# Nanobody design against a Eubacteriales NADH:ubiquinone oxidoreductase 30 kDa subunit domain protein

The target is a protein from Eubacteriales that contains an NADH:ubiquinone oxidoreductase 30 kDa subunit domain, and the sequence used may cover only one domain. The binder is a 125-residue nanobody (VHH).

Target sequence: MEPINEIIPIEMDQFLSTVIQFKMDKMRLVQICASRLPAQYELSYCFARELDMWTLRLVVDEDTPVPSITQMYPCAFLQENETAELFGVKIQNIEHDYNSRLYRIDRETPFKEKG

Starting nanobody: QVQLVESGGGLVQAGGSLRLACIASGRTADSNINAWFRQAPGKEREFVAAIVLDDGMTYYGESVKGRFTISRDNAKNTVYLQMNRLKPEDTAVYFCAANRPTRSGRRPTIPKYFWGQGTQVTVSS

Predicted structure:
């Protein structure tokens, strides 16, 4: 039985619902990659189950915000931030404040905490 | 076959609240995701919220997170969308959805949905 390794083009309006289904199907998130295209970004969300790999591929215009998948895959936070910083793609990450809050919560003595 | 009927839409002032309901009938035993989508005139359909029936997990689109709550009443086979702090940009037709059962094998499920007819929500400024 040969491993599957396939790319699934997906539209923005199907994106989050498909990631939810992948979470329910027990897929692991392996990697988030981006490529720059003329006036666009190509985002690839690579998922695996056992030996099979499936890549959701989303093409967006340069200024189109992309929703974060951290609700389904919290581990994606670092890869999403890295992708946004390296390529300039706008990822809507509700964890922006959560990351700041987590970072401050994890600090032993936050400067702004009085007491 | 699943039939989905939405209710609870209407006109509300900005800052107000509405509660949408979606009653599923017919064969729903194999559906395990209920969702809400919305579509404003001239715009693409947008994911709003989903609830996974097996474990009760909920997920939200970024534009509604913190303001909308999806829930389910198992006894009534009804899914709710509580919409608080409504804004004019929330004006849209809201569609209830339930995923179609998929057989399967090795391929992951790409959700296909049964859709309700939609209920209009209009938020005035």
């Amino acid at each position: 039985m040969e491993p599957i390794n396939e790319i699934i083009p997906i539209e923005m309006d199907q994106f989050l619902s498909t990631v939810i289904q992948f979470k329910m199907d027990k897929m692991r998130l392996v990697q988030i990659c981006a490529s720059r295209l003329p006036a666009q970004y190509e985002l690839s969300y690579c998922f695996a189950r056992e030996l099979d790999m499936w890549t959701l591929r989303l093409v967006v215009d340069e200024d189109t915000p992309v929703p974060s998948i951290t609700q389904m895959y919290p581990c994606a936070f670092l890869q999403e931030n890295e992708t946004a910083e390296l390529f300039g793609v706008k990822i809507q990450n509700i964890e922006h404040d959560y990351n700041s809050r987590l970072y401050r919560i994890d600090r032993e003595t936050p400067f702004k905490e009085k007491g | 076959q699943v039939q989905l009927v939405e209710s609870g839409g209407g006109l509300v002032q900005a800052g107000g609240s509405l509660r949408l309901a979606c009653i599923a009938s017919g064969r729903t035993a194999d559906s395990n995701i209920n969702a809400w989508f919305r579509q404003a005139p001239g715009k693409e359909r947008e994911f709003v919220a989903a609830i996974v029936l097996d474990d009760g997990m909920t997920y939200y689109g970024e534009s509604v997170k913190g303001r909308f709550t999806i829930s389910r009443d198992n006894a009534k086979n009804t899914v709710y969308l509580q919409m608080n702090r409504l804004k004019p940009e929330d004006t849209a037709v809201y569609f209830c959805a339930a995923n179609r059962p998929t057989r399967s094998g090795r391929r992951p499920t790409i959700p296909k949905y049964f859709w309700g007819q939609g209920t209009q929500v209009t938020v005035s400024s």

The site centers on a target helix that includes Ser17, Ile20 and Met24, along with neighboring strands and loops. The starting nanobody meets it with all three CDRs and part of its framework. Numbering is sequential along each chain and follows no antibody scheme.

All structures and binding outcomes here come from computation, not experiment. Each variant is built on and compared with the template, the best design up to that point. Changes always refer to the nanobody.

## 1. A50L + R107M

Predicted affinity falls. In CDR3, Arg107 forms a salt bridge with target Glu6 and lies against target Trp54, whereas neutral methionine loses the bridge and only grazes the ring. In CDR2, Leu50 reaches target Ser17 and Ile20 better than alanine does. The lost charge pair may outweigh that added contact, though neither change is tested alone.

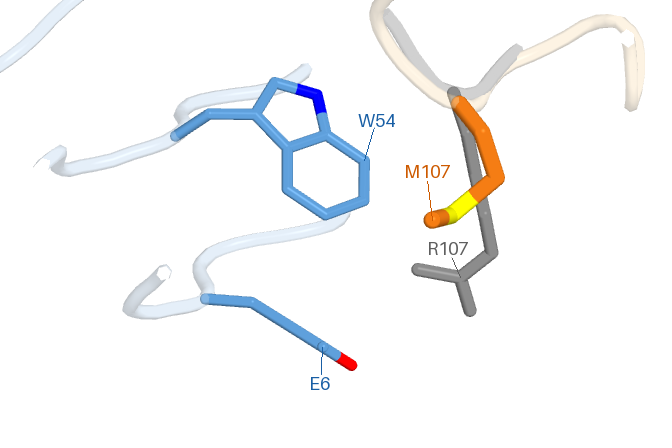
R107M beside target Glu6 and Trp54, with the old side chain in gray, the new one in orange and target residues in blue. Only one of the repeated predictions is pictured each time, with dashes for its possible hydrogen bonds; a bond that most other predictions lack is treated as absent in the text.

## 2. N32W + P108V + T109K

This variant is a poorer predicted binder. Trp32 in CDR1 touches target Met24 just as asparagine does, and Val108 in CDR3 keeps proline's hydrophobic partners, target Phe22, Met27 and Trp54. Lys109, however, gives up threonine's contact with target Gln21 and its backbone hydrogen bond to target Asp25. The neighboring Arg106 and Arg107 also lose contacts, which suggests a disturbed loop.

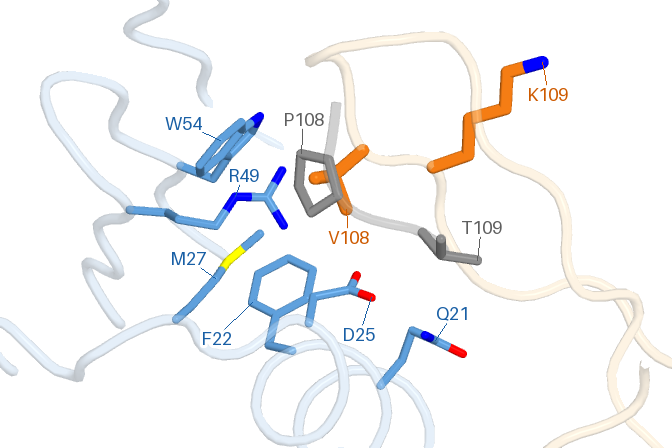
P108V and T109K with target Gln21, Phe22, Asp25, Met27 and Trp54.

## 3. Y59V + P108Y + T109K

The modelled interaction gets weaker. Valine at CDR2 position 59 loses tyrosine's contacts with target Ile20, Gln71 and Met72, and Lys109 again finds no lasting partner. Tyr108 keeps proline's contacts and adds target Ile8 and a hydrogen bond to target Asp25. The nanobody nevertheless sits differently, and its framework Arg45 loses a salt bridge to target Asp13.

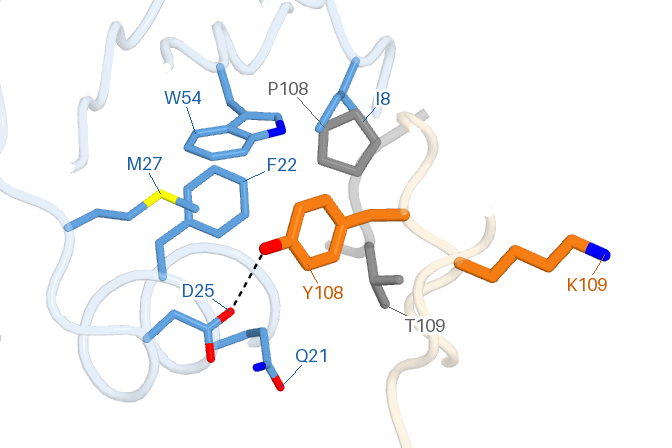
P108Y and T109K near target Ile8, Phe22, Asp25 and Trp54, with the old binder laid onto the new pose.

## 4. V52I + G105S

Predicted affinity is about the same, so the template stays. Ile52 in CDR2 rests on target Met24 as valine does. Ser105 in CDR3 gains a backbone hydrogen bond to target Arg49, which glycine only brushes, but this brings no clear benefit.

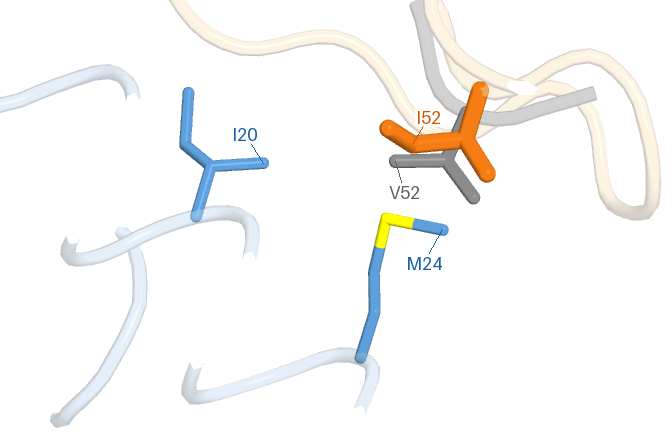
V52I beside target Ile20 and Met24.

## 5. M57E + Y59Q + Y113P

The result is a predicted gain, and this variant becomes the template. In CDR2, Met57 has no stable partner, while Glu57 forms a salt bridge with target Lys26. Gln59 trades tyrosine's contacts for target Lys23 and Met24. In CDR3, Pro113 keeps the contact with target Ser17.

The nanobody also repositions. Its framework Phe37 meets target Leu16 and its Glu44 meets target Pro65 and Pro67, while Arg45 loses its bridge to target Asp13. The new charge pair is a plausible contributor, but it cannot be separated from the other changes or the new fit.

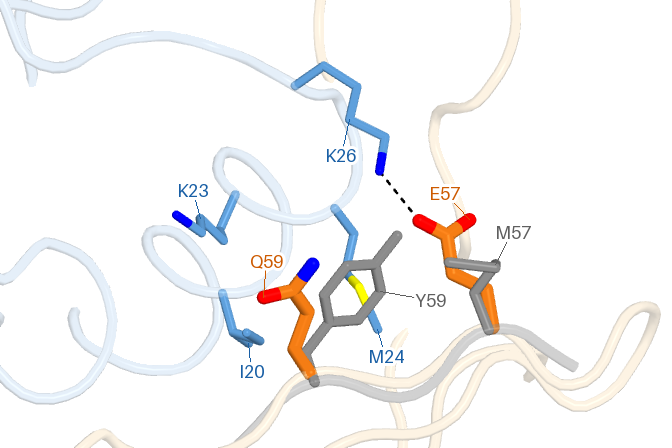
Y59Q and M57E with target Ile20, Lys23, Met24 and Lys26, the old binder laid onto the new pose.

## 6. T102R + R106M + I110V

Predicted affinity falls sharply with these CDR3 changes. Arg106 lies against target Met1 and Ile4, hydrogen-bonds to target Glu2 and Arg49, and pairs with target Asp52. Methionine retains only a glancing touch on Ile4, probably a costly exchange. Arg102 gains a salt bridge to target Asp25 but approaches the like charge of target Arg49. Val110 keeps target Ile8 and loses target Phe22.

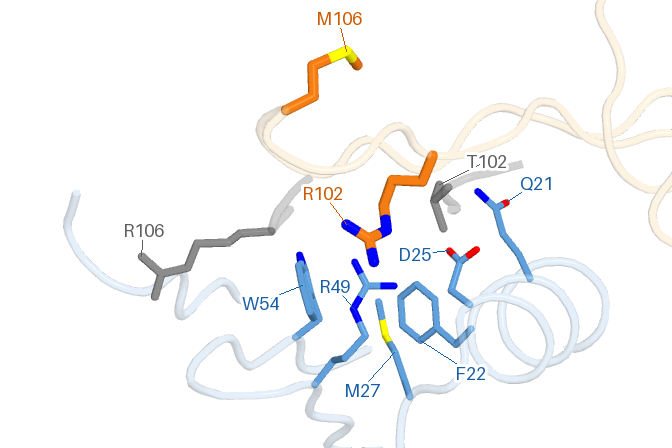
R106M and T102R with target Gln21, Asp25, Arg49 and Trp54, the old binder laid onto the new pose.

## 7. I33L + I110V

This pair gives a better predicted binder and is carried into the template. In CDR1, Ile33 touches only target Met24, while Leu33 also reaches target Ile20 and Gln21. Its different branching may suit the helix surface. Val110 keeps target Ile8, exchanges target Phe22 for Thr18, and gains a backbone hydrogen bond to target Gln14. Since I110V appears in both this variant and variant 6, that earlier loss more likely comes from its companions.

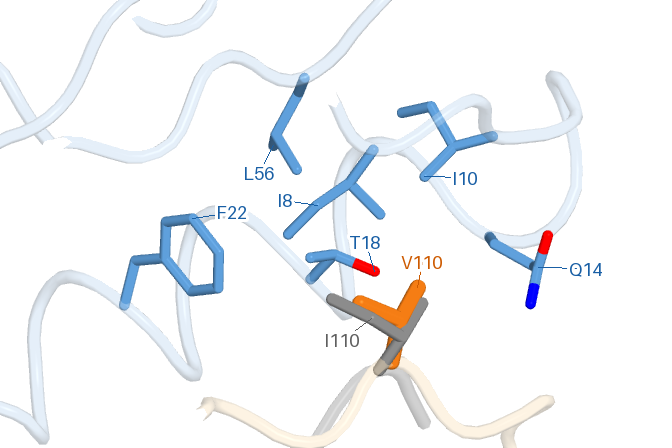
I110V among target Ile8, Ile10, Gln14, Thr18 and Phe22.

## 8. R106G + P108D

The outcome is a predicted loss. Glycine has no side chain to replace Arg106's salt bridge with target Asp52 or its contacts at the target's N-terminus. Asp108 loses proline's hold on target Phe22, Met27 and Trp54, consistent with a carboxylate being ill suited to that hydrophobic patch.

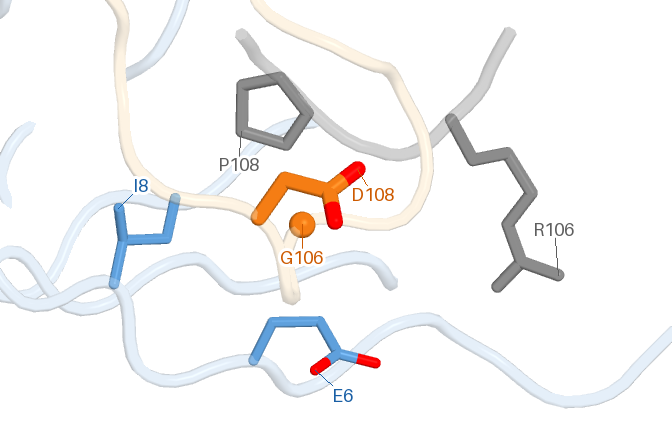
R106G and P108D near target Glu6 and Ile8, the old binder laid onto the new pose.

## 9. T28I + G105R

The modelled interaction is essentially unchanged, and neither change is kept. CDR1 position 28 stays clear of the target as either threonine or isoleucine. Arg105, like glycine, only skims target Arg49, so its long side chain finds little to do.

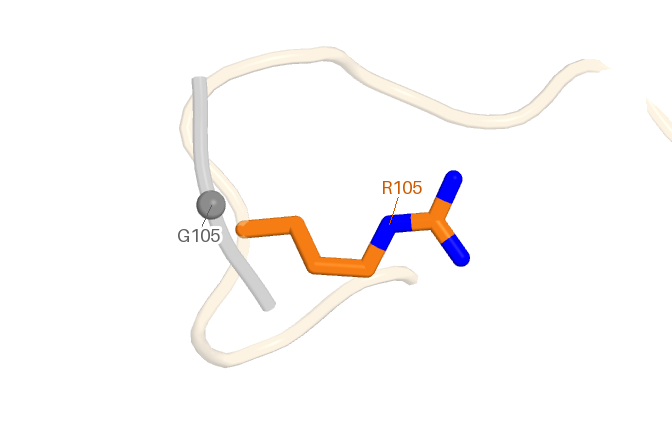
G105R, with no target residue close enough to be drawn.

## 10. V52I + S104R

There is no clear predicted gain or loss, and the template stands. Ile52 sits more fully on target Met24 than valine does, but as in variant 4 the extra carbon seems to matter little. CDR3 position 104 has no lasting target contact with either side chain.

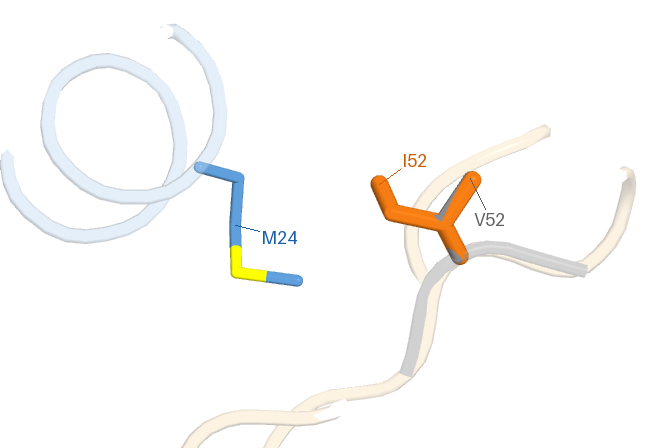
V52I next to target Met24.

## 11. P101L + G105R + P111I

Predicted affinity rises, and all three CDR3 changes enter the template. Leu101 lies against target Asp25, where proline has no stable contact. Ile111 makes a backbone hydrogen bond to target Gln14, which proline only grazes. The nanobody's Arg100 also gains a backbone hydrogen bond to target Gln21.

Replacing proline frees a backbone NH and relaxes its conformational limits, which may let the loop settle onto the helix. Arg105 remains at the margin and was part of neutral variant 9, so the proline replacements are the likelier source of the gain.

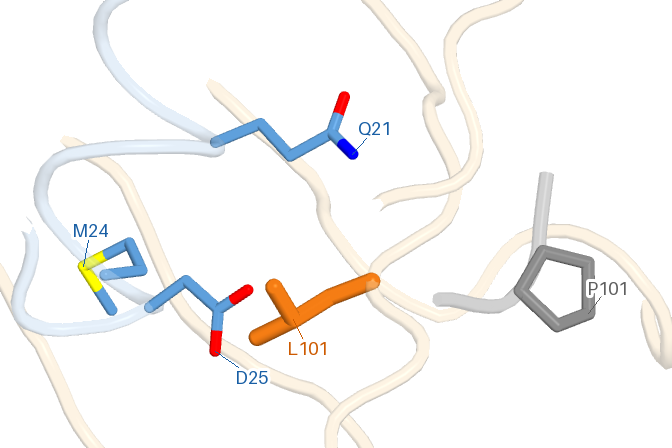
P101L with target Gln21, Met24 and Asp25, the old binder laid onto the new pose.

## 12. E57I + P108F + P113Y

This is a far poorer predicted binder, and it cannot be placed reliably on the target. Its contacts therefore explain nothing. Relative to the template, it removes the charge that pairs with target Lys26 and puts large aromatic rings where prolines meet the target's Phe22 patch and Ser17.

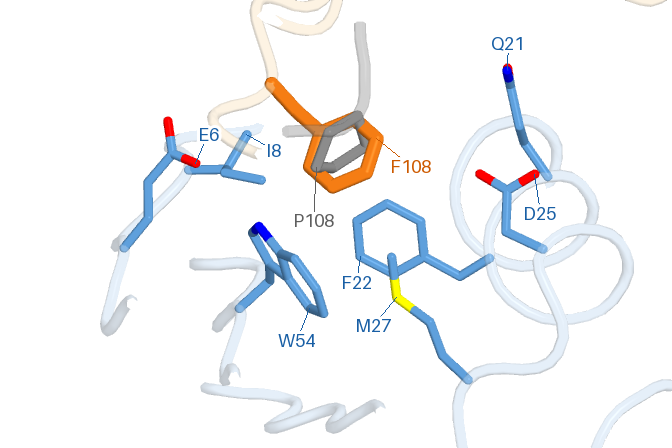
P108F with target Ile8, Phe22, Met27 and Trp54.

## 13. E57D + R100Y + P113R

The modelled interaction gets much weaker. Asp57 preserves the salt bridge to target Lys26, and Arg113 adds hydrogen bonds to target Gln14 and Ser17. Tyr100, though, loses arginine's backbone hydrogen bond to target Gln21, and the nanobody's Arg103 and Arg106 lose hydrogen bonds too. A reshaped CDR3 may cost more than the new bonds return.

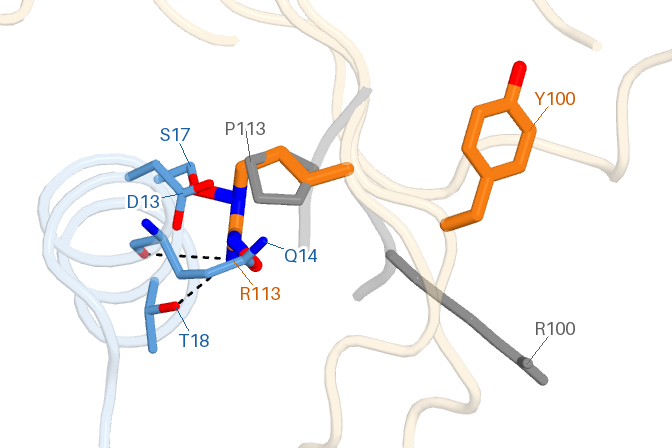
P113R and R100Y near target Asp13, Gln14, Ser17 and Thr18.

## 14. A50L + R106W + V110Y

A large predicted loss follows, with no trustworthy binding arrangement to inspect. All three changes add bulk at positions that touch the target. Ala50 sits against target Ile20, Val110 fits among target Ile8, Thr18 and Phe22, and tryptophan cannot replace Arg106's salt bridge to target Asp52. Crowding and lost charge are both possible causes.

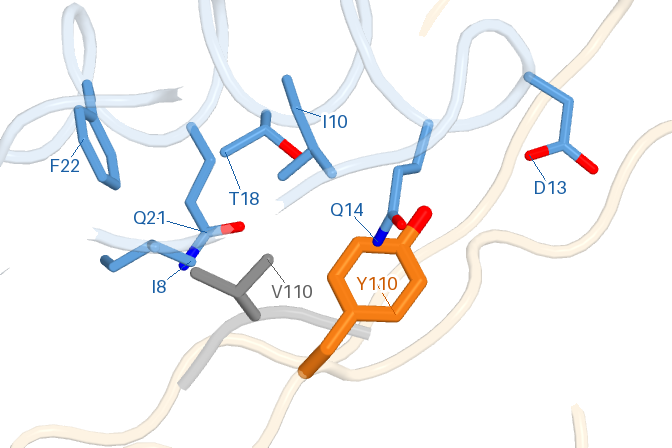
V110Y among target Ile8, Gln14, Thr18 and Phe22, the variant laid onto the earlier design's pose.

## 15. L33N + P113Y

Predicted affinity drops steeply. Polar Asn33 loses leucine's contact with target Gln21. Tyr113, the starting residue, keeps target Ser17 but loses Gln14. Framework Phe37 and Glu44 also give up contacts, suggesting that the effect spreads beyond the two changed positions.

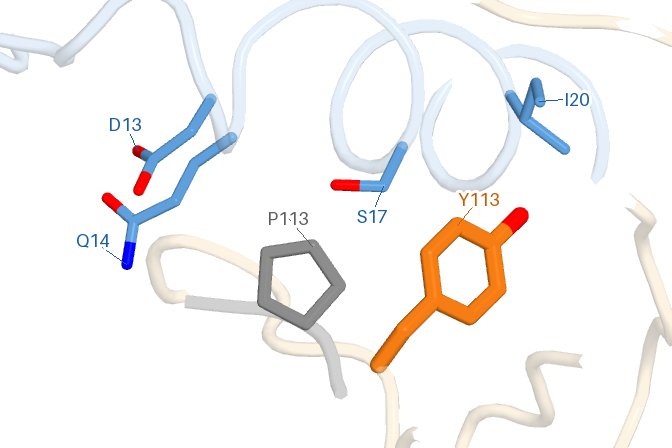
P113Y beside target Asp13, Gln14, Ser17 and Ile20.

## 16. N99E + R103Y + P113D

The variant is a much poorer predicted binder, with a position on the target too uncertain to interpret. In the template's CDR3, Asn99 and Arg103 hydrogen-bond to the backbone of target Ser17 and Met24. Glutamate cannot donate such a bond, and the two new acids may be repelled by nearby target Asp13.

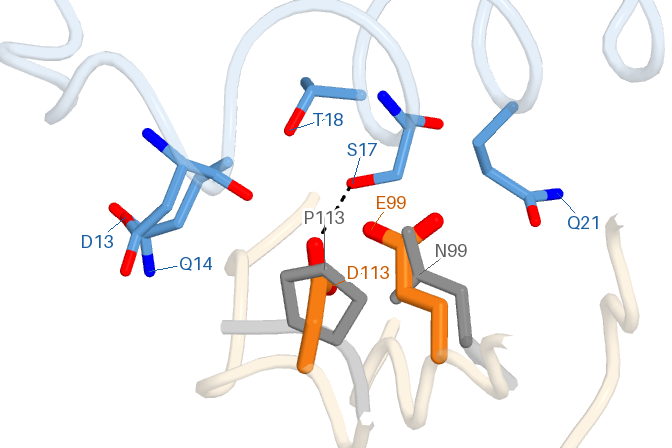
P113D and N99E with target Asp13, Gln14, Ser17 and Gln21.

## 17. V52A + N99Y + P108A

Here the predicted loss is large. Ala52 skims target Met24 as valine does, and Tyr99 keeps a hydrogen bond to the backbone of target Ser17. Ala108 retains target Phe22 and Trp54 but no longer reaches Met27. These modest differences do not fully explain the size of the loss.

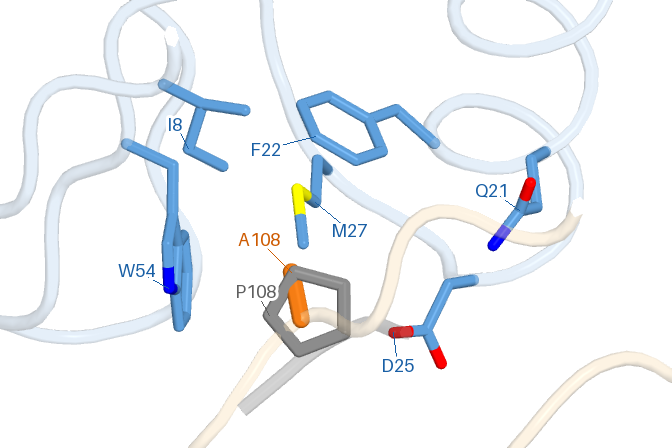
P108A with target Ile8, Phe22, Met27 and Trp54.

## 18. L33V + P108E + P113A

The modelled interaction becomes far weaker. Val33 keeps target Gln21 and adds Met24, while Ala113 keeps target Gln14 but loses Ser17. Glu108 leaves the hydrophobic patch, as aspartate does in variant 8, and only brushes target Glu6. The nanobody moves, and its Glu44 loses contact with target Pro65, Pro67 and Gln92.

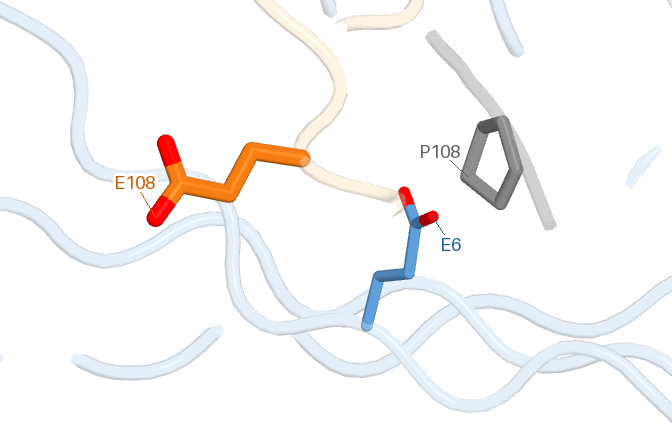
P108E near target Glu6, the old binder laid onto the new pose.

## 19. Q59Y + N99T + R105G

Predicted affinity falls a long way. Tyr59 keeps target Lys23 but swaps Ile20 and Met24 for Met72. Gly105 gains a backbone hydrogen bond to target Arg49. The shorter Thr99 loses asparagine's bond to target Ser17, and nearby Arg100 and Arg103 lose their bonds to the helix as well. This stretch of CDR3 may depend on Asn99, though the change is not isolated.

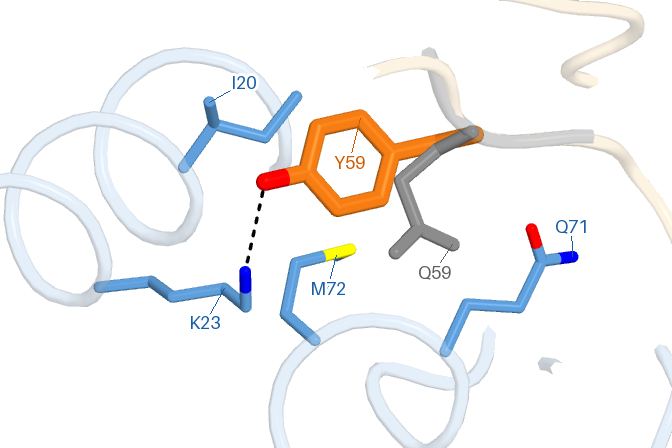
Q59Y with target Ile20, Lys23, Gln71 and Met72, the old binder laid onto the new pose.

## The best design

Variant 11 is the best overall. It is a far better predicted binder than the start, and its interface is modelled with confidence. It carries I33L + M57E + Y59Q + P101L + G105R + I110V + P111I + Y113P.

Final nanobody: QVQLVESGGGLVQAGGSLRLACIASGRTADSNLNAWFRQAPGKEREFVAAIVLDDGETQYGESVKGRFTISRDNAKNTVYLQMNRLKPEDTAVYFCAANRLTRSRRRPTVIKPFWGQGTQVTVSS

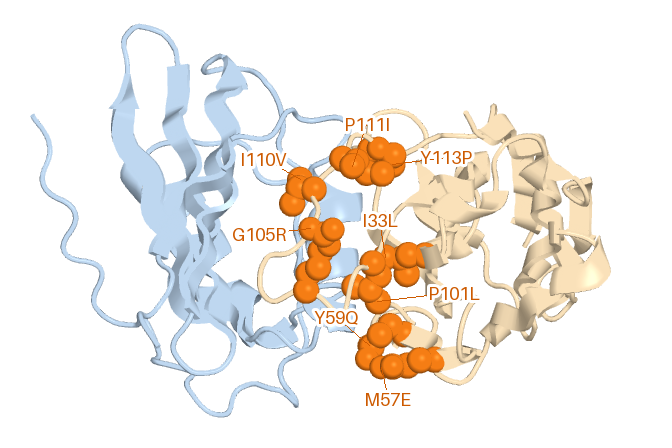
The whole final complex, with the target in pale blue, the nanobody in pale orange and side chains that differ from the start as orange spheres.

## What the target wants from a binder

The predictions favor a CDR3 that combines charge pairing with compact hydrophobic contacts. Arg106 and Arg107 pair with target Asp52 and Glu6, and Lys112 with target Glu11 and Asp13. Pro108 covers target Phe22, Met27 and Trp54, with Val110 alongside on target Ile8, Thr18 and Phe22.

Along the target helix, they favor a small hydrogen-bond donor at 99, leucine at 33 and 101, isoleucine at 111 and proline at 113. CDR2 does best with an acid at 57 facing target Lys26 and glutamine at 59. Framework Phe37, Glu44 and Phe47 extend the interface, while the changes tried at 28, 104 and 105, and isoleucine at 52, appear to matter little.

The predictions disfavor removing the arginine at 106 or 107, placing an acid at 108, putting lysine at 109, or adding bulk at 50 and 110. Every variant that replaces Asn99, Pro108 or Pro113 also fares worse. Because the changes come in groups, these patterns are firmer than the verdict on any single substitution.